Q: The target is a MoaD/ThiS family protein from Maribrevibacterium harenarium: MTCVKPLIRVSLSKKPACSPSKGVKVVIGVVPMKINVLFFASAKDVFRCAATDVVLEEACTVLALKQQLASQFDVPLAEVEKLRASIDQDFARDEDLVDPQQHREVALFPPVTGG

The starting binder is a nanobody, numbered sequentially along its chain: QVQLVESGGGLVQAGGSLRLSCAASGNIGSIYIMGWYRQTPGSQRELVATIMLSKSDYAGNTNYVDSVKGRFTISGDNAKNTVYLQMSSLKPEDTAVYYCNLKDLGYDGGEPPKYWGQGTQVTVSS

Structure prediction before any mutation:
Amino acid sequence: MTCVKPLIRVSLSKKPACSPSKGVKVVIGVVPMKINVLFFASAKDVFRCAATDVVLEEACTVLALKQQLASQFDVPLAEVEKLRASIDQDFARDEDLVDPQQHREVALFPPVTGG
Amino acid sequence: QVQLVESGGGLVQAGGSLRLSCAASGNIGSIYIMGWYRQTPGSQRELVATIMLSKSDYAGNTNYVDSVKGRFTISGDNAKNTVYLQMSSLKPEDTAVYYCNLKDLGYDGGEPPKYWGQGTQVTVSS
């Protein structure tokens, strides 16, 4: 499943991106399908940044997004898979879909010990 | 477990301002969403504004319903688990009961808990 398109494909070979590369000029009638991915708490340490943008050409699961982020940032998949997620401020499970035509934000954060 | 204490509602003339606040107490996870919903008689509760908060001092993204963008501002004080809704340029159609809500996203004991306040009336007269 190829649900994640790197926003920064020009600079992928330099370093993991907290900063997106030069943006695409949007013409009337064409809107980039961008998802803002936020990293909270220890997730910031895992990815070494607080946020990144990803371009999705089609909907993908939260799990698929985690797998792509782990690959793109060269971090252990096990560390990313244990993170919890939200989509547009709603709790999301690994099987829930991130749809770039409906959603704008995914947050990743560590699980906490329940009470 | 978690209690929400709302304040700041009342009667105001159109064009005026009000500031709502909601303080959360109890055992809250490290990542949570707080915000405001409103309801008029005969309608379902409508999202007004939400903000993601973190105990690690990260200011999260805000979300607003289109009808209040540019007029309402949500802000949070994550050290106090408190959110504020600054309402400006109020219109009669903003009249509703406003409910504070908290969703504990960081809790891993099953379903994320959700909590509601008792509601506070906002009335905007022309």

A: All structures and binding outcomes here are computed, not measured.

Q: Does I31→V/S54→D/L105→F/Y107→F weaken binding?

A: No, it is predicted to strengthen it, and this design becomes the running best. The starting binder has no reliable pose, but now V31 in CDR1 rests against the target's F40 and F109. In CDR2, D54 forms a salt bridge with target K44 and a hydrogen bond to the backbone of A41. In CDR3, F105 lies against target S86, D90, F91 and F109, while the backbone of F107 hydrogen-bonds to target R84. Aromatic packing and charge pairing plausibly combine, though no single mutation can take the credit.

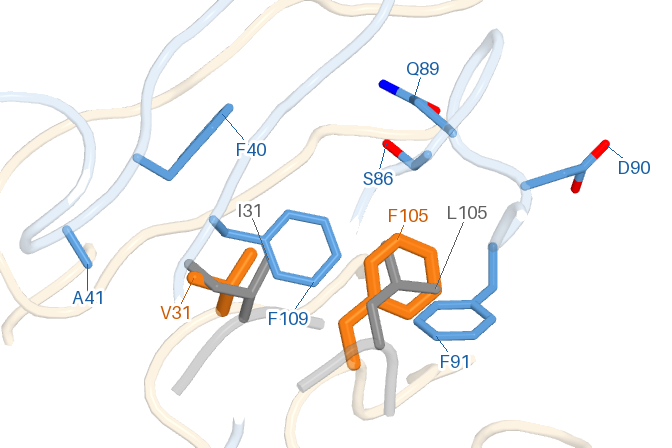
L105→F and I31→V are shown with target F40, F91 and F109, with old side chains in gray, new ones in orange and target residues in blue. Only one of the repeated predictions is pictured each time, with dashes for its possible hydrogen bonds; some don't hold up in repeat predictions, and the text doesn't count them.

Q: Is D54→W/S56→N likely to hurt the interaction with the target?

A: Yes, it likely hurts it badly, and the pose becomes uncertain. Binder S56 only grazes target A41, so the likelier cause is at CDR2 position 54, where a bulky, neutral tryptophan cannot replace aspartate's salt bridge to target K44.

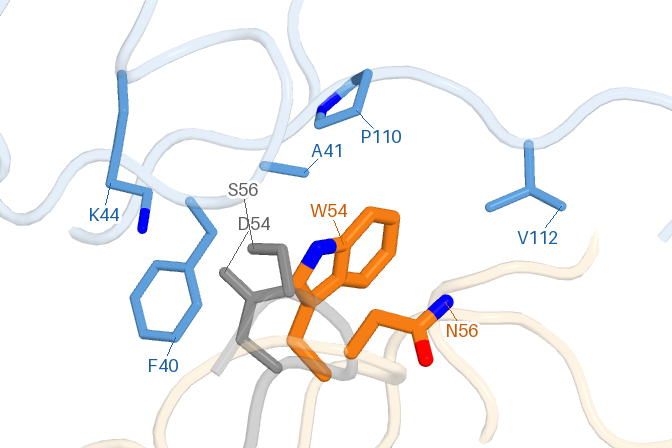
D54→W and S56→N are shown with target F40, A41 and K44.

Q: Does D54→S/F105→P/F107→Y/D108→A strengthen binding?

A: No, predicted binding gets much weaker, with no dependable pose. Serine removes the charge facing target K44, while proline removes the ring lying against target F91 and F109 and constrains CDR3. Either could matter, and the effects at binder positions 107 and 108 cannot be separated from them.

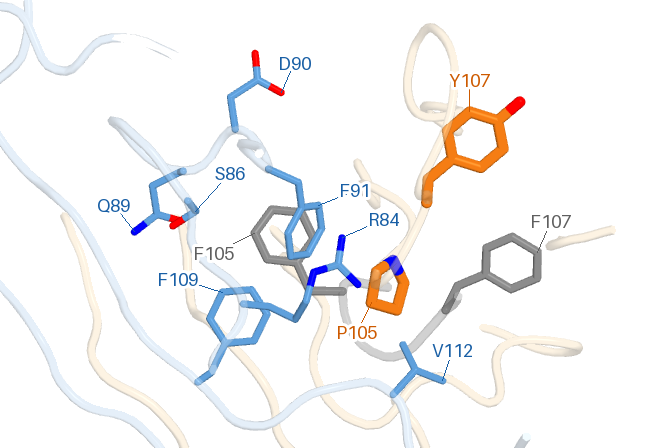
F105→P and F107→Y are shown with target R84, F91 and F109.

Q: Does V31→L/D54→G weaken binding?

A: Yes, sharply in the model, which no longer settles on a placement. Glycine has no side chain to pair with target K44, and the longer leucine may crowd the spot on target F40 and F109 where valine fits.

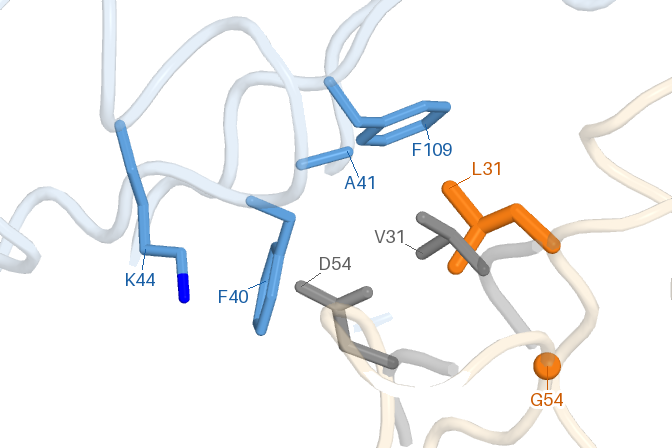
V31→L and D54→G are shown with target F40, K44 and F109.

Q: Is I51→V/M52→I/Y58→W/G106→D likely to hurt the interaction?

A: Yes, it likely does. Binder M52 in CDR2 reaches target F40, A107 and F109, whereas the shorter, branched isoleucine touches F40 and Q89, suggesting that reach matters. The other mutated positions make little or no contact either way. The binder also loses the hydrogen bond from N61 to target E105 and the salt bridge from K103 to target D90.

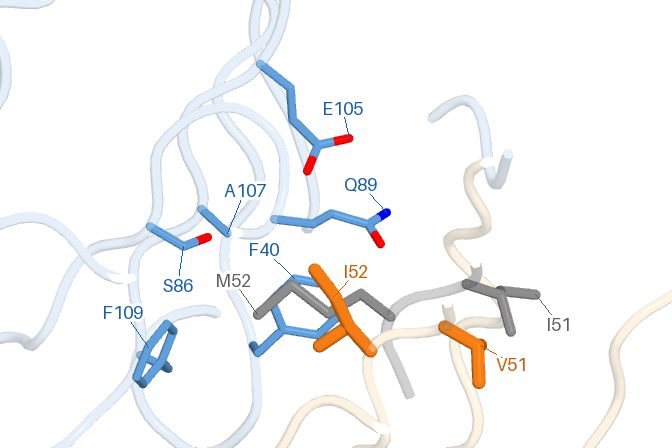
M52→I and I51→V are shown with target F40, Q89, A107 and F109.

Q: Does I33→F/Y58→F strengthen binding?

A: No, binding is predicted to weaken, and the pose is unclear. Binder I33 in CDR1 sits against target Q89, where a phenyl ring may be too large. Binder Y58 has no stable contact in the running best, so its part is hard to judge.

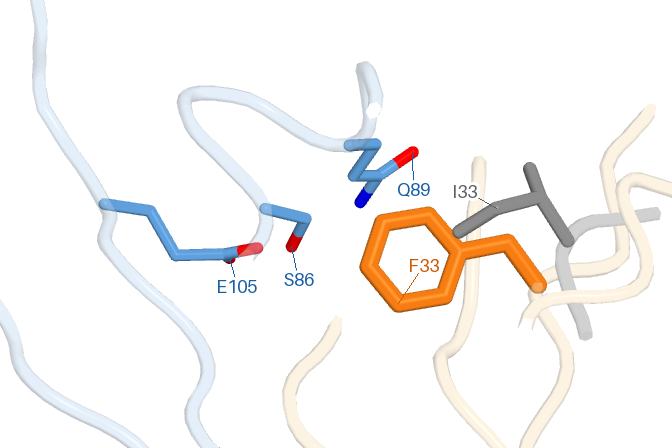
I33→F is shown with target S86, Q89 and E105.

Q: Does K103→H/F105→W weaken binding?

A: Yes, a large loss is predicted, leaving no reliable pose. Histidine is shorter than lysine and mostly neutral, so it is a poor substitute in the salt bridge to target D90. Tryptophan may also overfill the space by target F91 and F109.

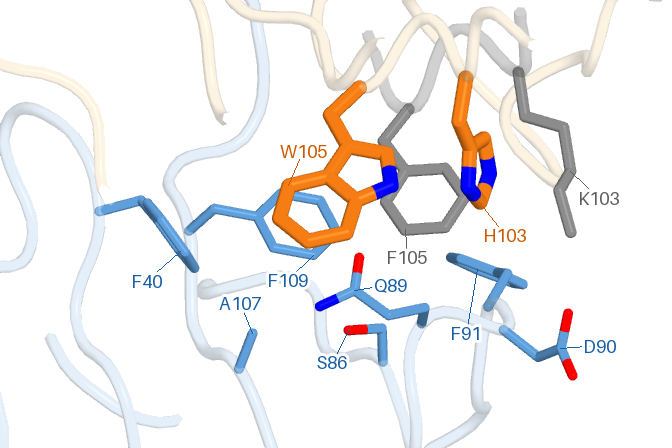
F105→W and K103→H are shown with target D90, F91 and F109.

Q: Is T50→S/S56→D likely to hurt the interaction?

A: No, it should help greatly, and this design becomes the running best. Binder S50 keeps threonine's hydrogen bond to target Q89. Position 56, which only brushed target A41, now joins D54 in pairing with target K44, and binder Y58 gains a hydrogen bond to the backbone of target A50. The added salt bridge is a plausible cause, although the two CDR2 mutations arrive together.

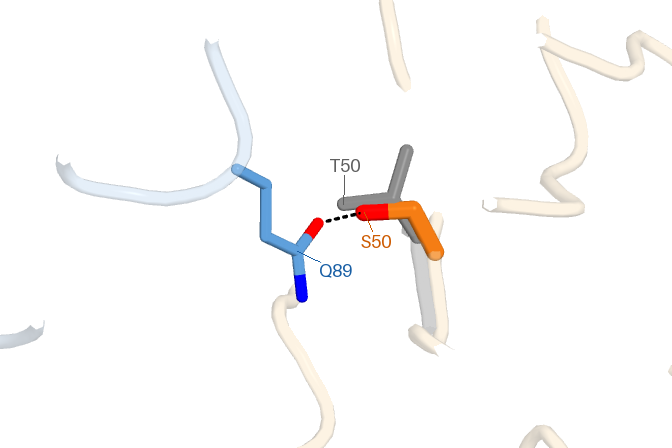
T50→S is shown with target Q89.

Q: Does F105→L/E111→A strengthen binding?

A: No, modelled binding gets much weaker. Leucine still touches target F91 and F109 but loses S86, and probably covers the patch less well than a flat ring. Alanine gives up a faint contact with target R93. The salt bridge from binder D108 to target R84 also disappears, as do hydrogen bonds from binder Y58 and N61.

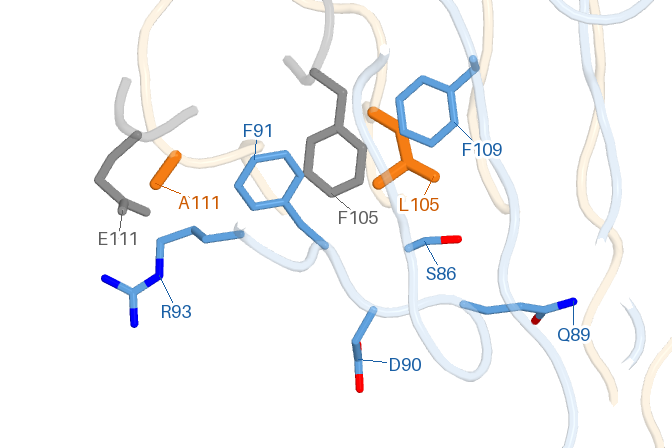
F105→L and E111→A are shown with target S86, F91, R93 and F109.

Q: Does S50→E/Y58→S weaken binding?

A: Yes, it is predicted to weaken it greatly. Glutamate touches target Q89 but without serine's hydrogen bond. Binder Y58 lies against target F40, K44 and A50 and bonds to the A50 backbone, and the small serine keeps none of this. Both losses probably contribute.

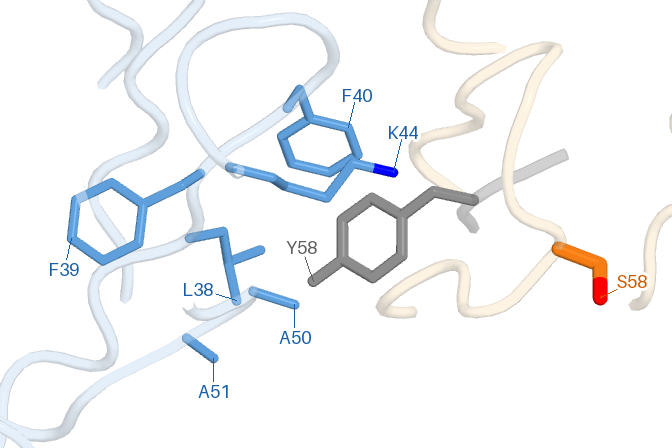
Y58→S is shown with target F40, K44 and A50.

Q: Is L53→M/D54→G/D56→A/F107→L likely to hurt the interaction?

A: Yes, it likely hurts it severely, and no clear pose remains. Both binder aspartates that pair with target K44 are removed, which is the simplest explanation. Binder L53 hardly touches target F40, and binder F107 bonds to target R84 through its backbone, so those swaps seem less suspect.

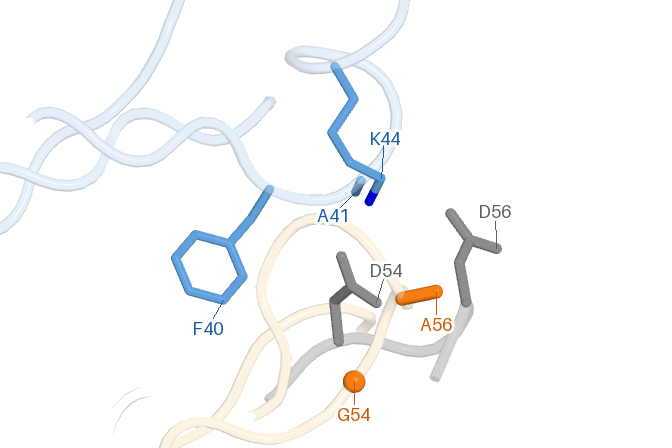
D54→G and D56→A are laid onto the earlier design's pose, with target F40, A41 and K44.

Q: Does I33→V/M34→W strengthen binding?

A: Yes, it is predicted to, making this the running best. Binder V33 rests on target Q89 as isoleucine does, and position 34 makes no lasting target contact with either side chain. Binder N63 gains a hydrogen bond to Q89, and binder F105 adds packing on Q89 and D90, although the salt bridge from binder D108 to target R84 goes. The benefit may be indirect, through a small shift in the loops.

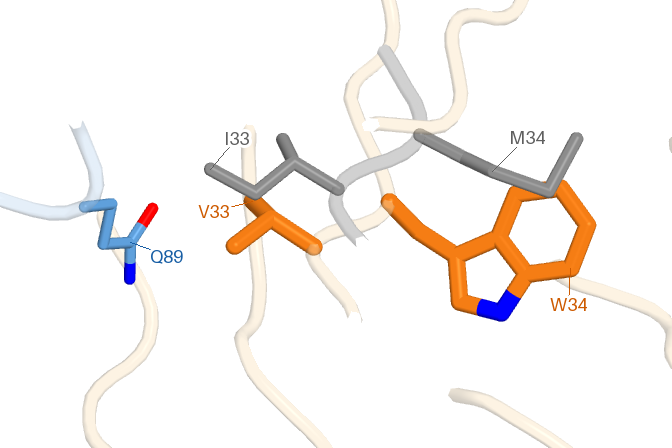
I33→V and M34→W are shown with target Q89.

Q: Does F107→L/G109→D weaken binding?

A: No, predicted binding looks about the same, so the running best stands. Leucine loses the binder's F107 packing on target R84 and F91, along with its backbone bond to R84. However, the backbones of binder D109 and G110 now bond to R84, which may compensate.

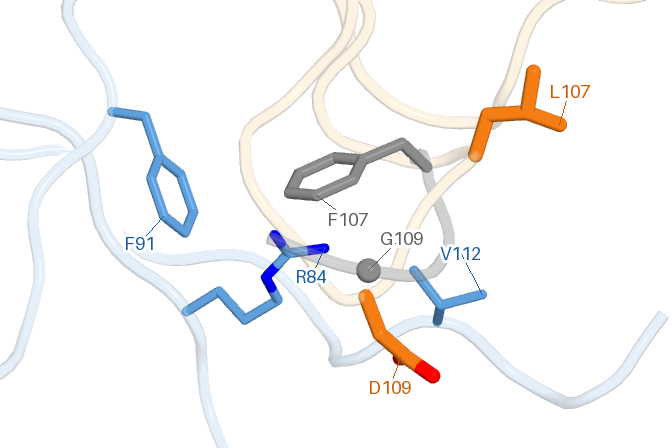
F107→L and G109→D are shown with target R84, F91 and V112.

Q: Is G29→F/L53→E/D108→E/G110→F likely to hurt the interaction?

A: No, it probably stays about the same, and these mutations are not kept. Binder D108 packs against target V112, while glutamate only skims it. The other mutated positions make glancing contacts at most, before and after, which may explain their tolerance for such different side chains.

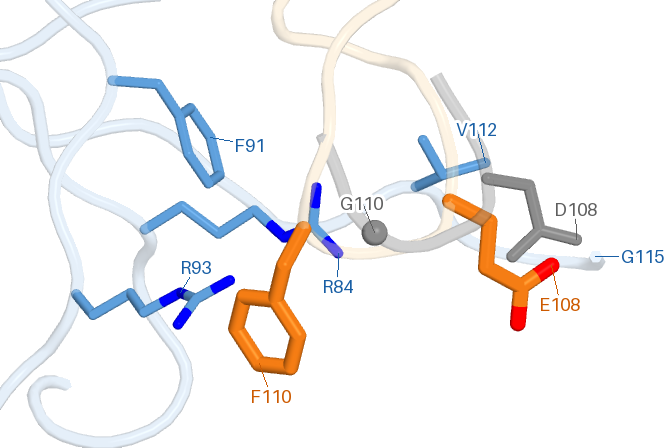
D108→E and G110→F are shown with target R84, F91, R93 and V112.

Q: Does L53→M/G110→R strengthen binding?

A: Yes, the model has it binding more strongly, and it becomes the running best. Binder M53 grazes target F40 just as leucine does. In CDR3, R110 turns glycine's fleeting contacts into a hydrogen bond with target R93. That bond uses the binder's backbone, so any benefit may come from loop shape rather than arginine's charge.

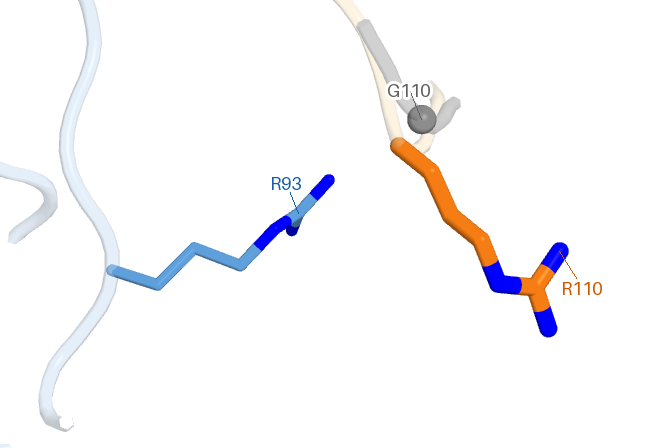
G110→R is shown with target R93.

Q: Does D54→K/D56→E weaken binding?

A: Yes, predicted binding falls steeply. Binder K54 puts a positive charge beside target K44 and loses the bond to the A41 backbone. Binder E56 remains acidic yet no longer pairs with K44, and binder Y58 loses its hold on target F40 and A50. Repulsion probably disturbs this part of CDR2, so glutamate cannot be judged alone.

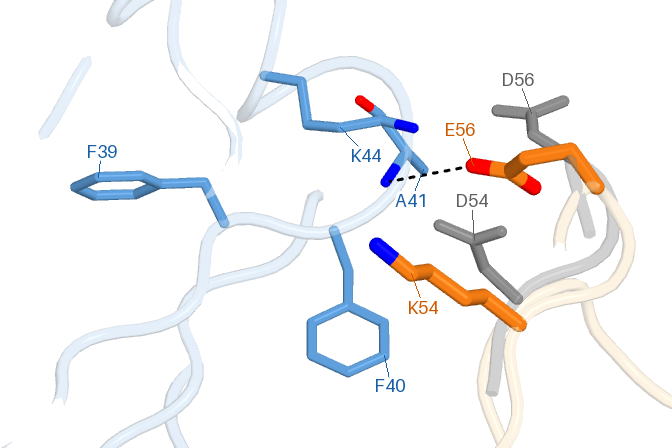
D54→K and D56→E are shown with target F40, A41 and K44.

Q: Is V31→L/S50→T/K103→L/E111→D likely to hurt the interaction?

A: Yes, it likely does great harm, leaving the pose unresolved. Binder L103 cannot supply lysine's salt bridge to target D90 or its side-chain hydrogen bonding. Aspartate may fall short of target R93, which binder E111 pairs with in the running best, and L31 may again crowd target F40 and F109. Threonine at binder position 50 bonds to target Q89 in earlier designs, so it is a less obvious cause.

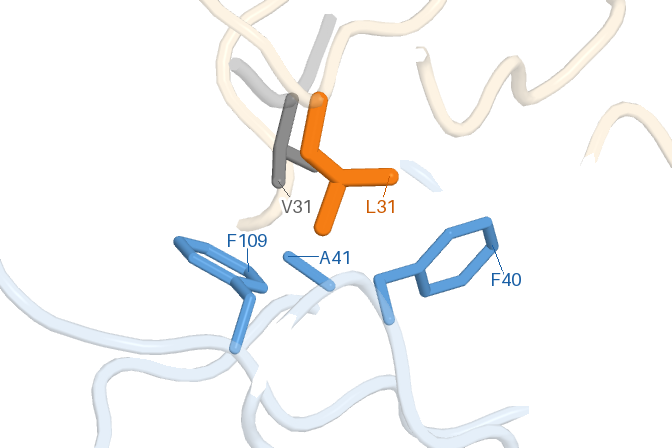
V31→L is laid onto the earlier design's pose, with target F40, A41 and F109.

Q: Does M52→Y/E111→N strengthen binding?

A: No, it is expected to get much weaker. Binder Y52 gains hydrogen bonds to target S86 and E105 but loses methionine's contact with target F109. Neutral N111 loses the salt bridge to target R93, and binder Y58 and N61 lose their bonds to target A50 and N36. The new contacts apparently fail to repay these losses.

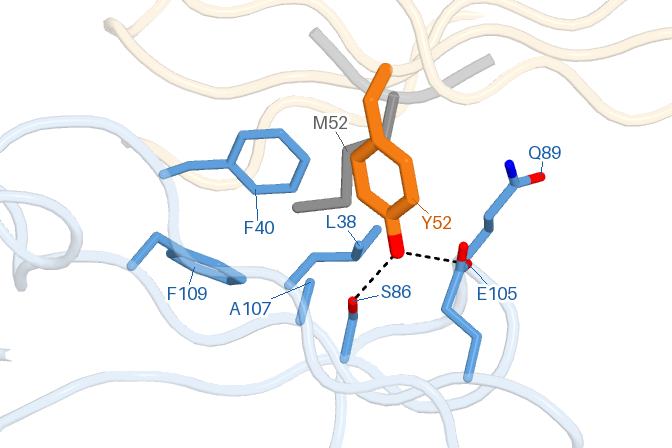
M52→Y is shown with target F40, S86, E105 and F109.

Q: Which design comes out best overall?

A: The one carrying I31→V/I33→V/M34→W/T50→S/L53→M/S54→D/S56→D/L105→F/Y107→F/G110→R. It has a confidently modelled interface and is predicted to bind far better than the start.

Its sequence is: QVQLVESGGGLVQAGGSLRLSCAASGNIGSVYVWGWYRQTPGSQRELVASIMMDKDDYAGNTNYVDSVKGRFTISGDNAKNTVYLQMSSLKPEDTAVYYCNLKDFGFDGREPPKYWGQGTQVTVSS

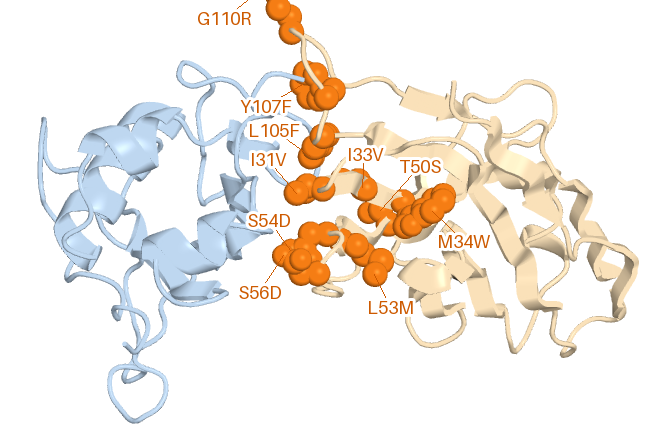
The final complex is shown with the target in pale blue, the binder in pale orange and the side chains that differ from the start as orange spheres.

Q: What does this target want from a binder?

A: The predictions favor well-fitted hydrophobic side chains over the target's F40, F91 and F109: a small valine at binder position 31, a flexible methionine at 52 and a phenylalanine at 105. Around these they favor complementary charges, with binder D54 and D56 facing target K44, binder K103 facing target D90, and binder E111 facing target R93.

Compact binder residues, V33 and S50, suit target Q89. Binder Y58 covers target F40 and A50, framework N61 hydrogen-bonds to target N36 and E105, and the CDR3 backbone engages target R84 and R93. Binder positions 29, 53 and 107 to 110 appear more forgiving.

The predictions argue against removing or reversing the negative charge near target K44, dropping binder K103 or E111, enlarging positions 31, 33 or 50, shrinking Y58, or replacing M52 or F105. Since the mutations come in groups, each of these preferences is an inference.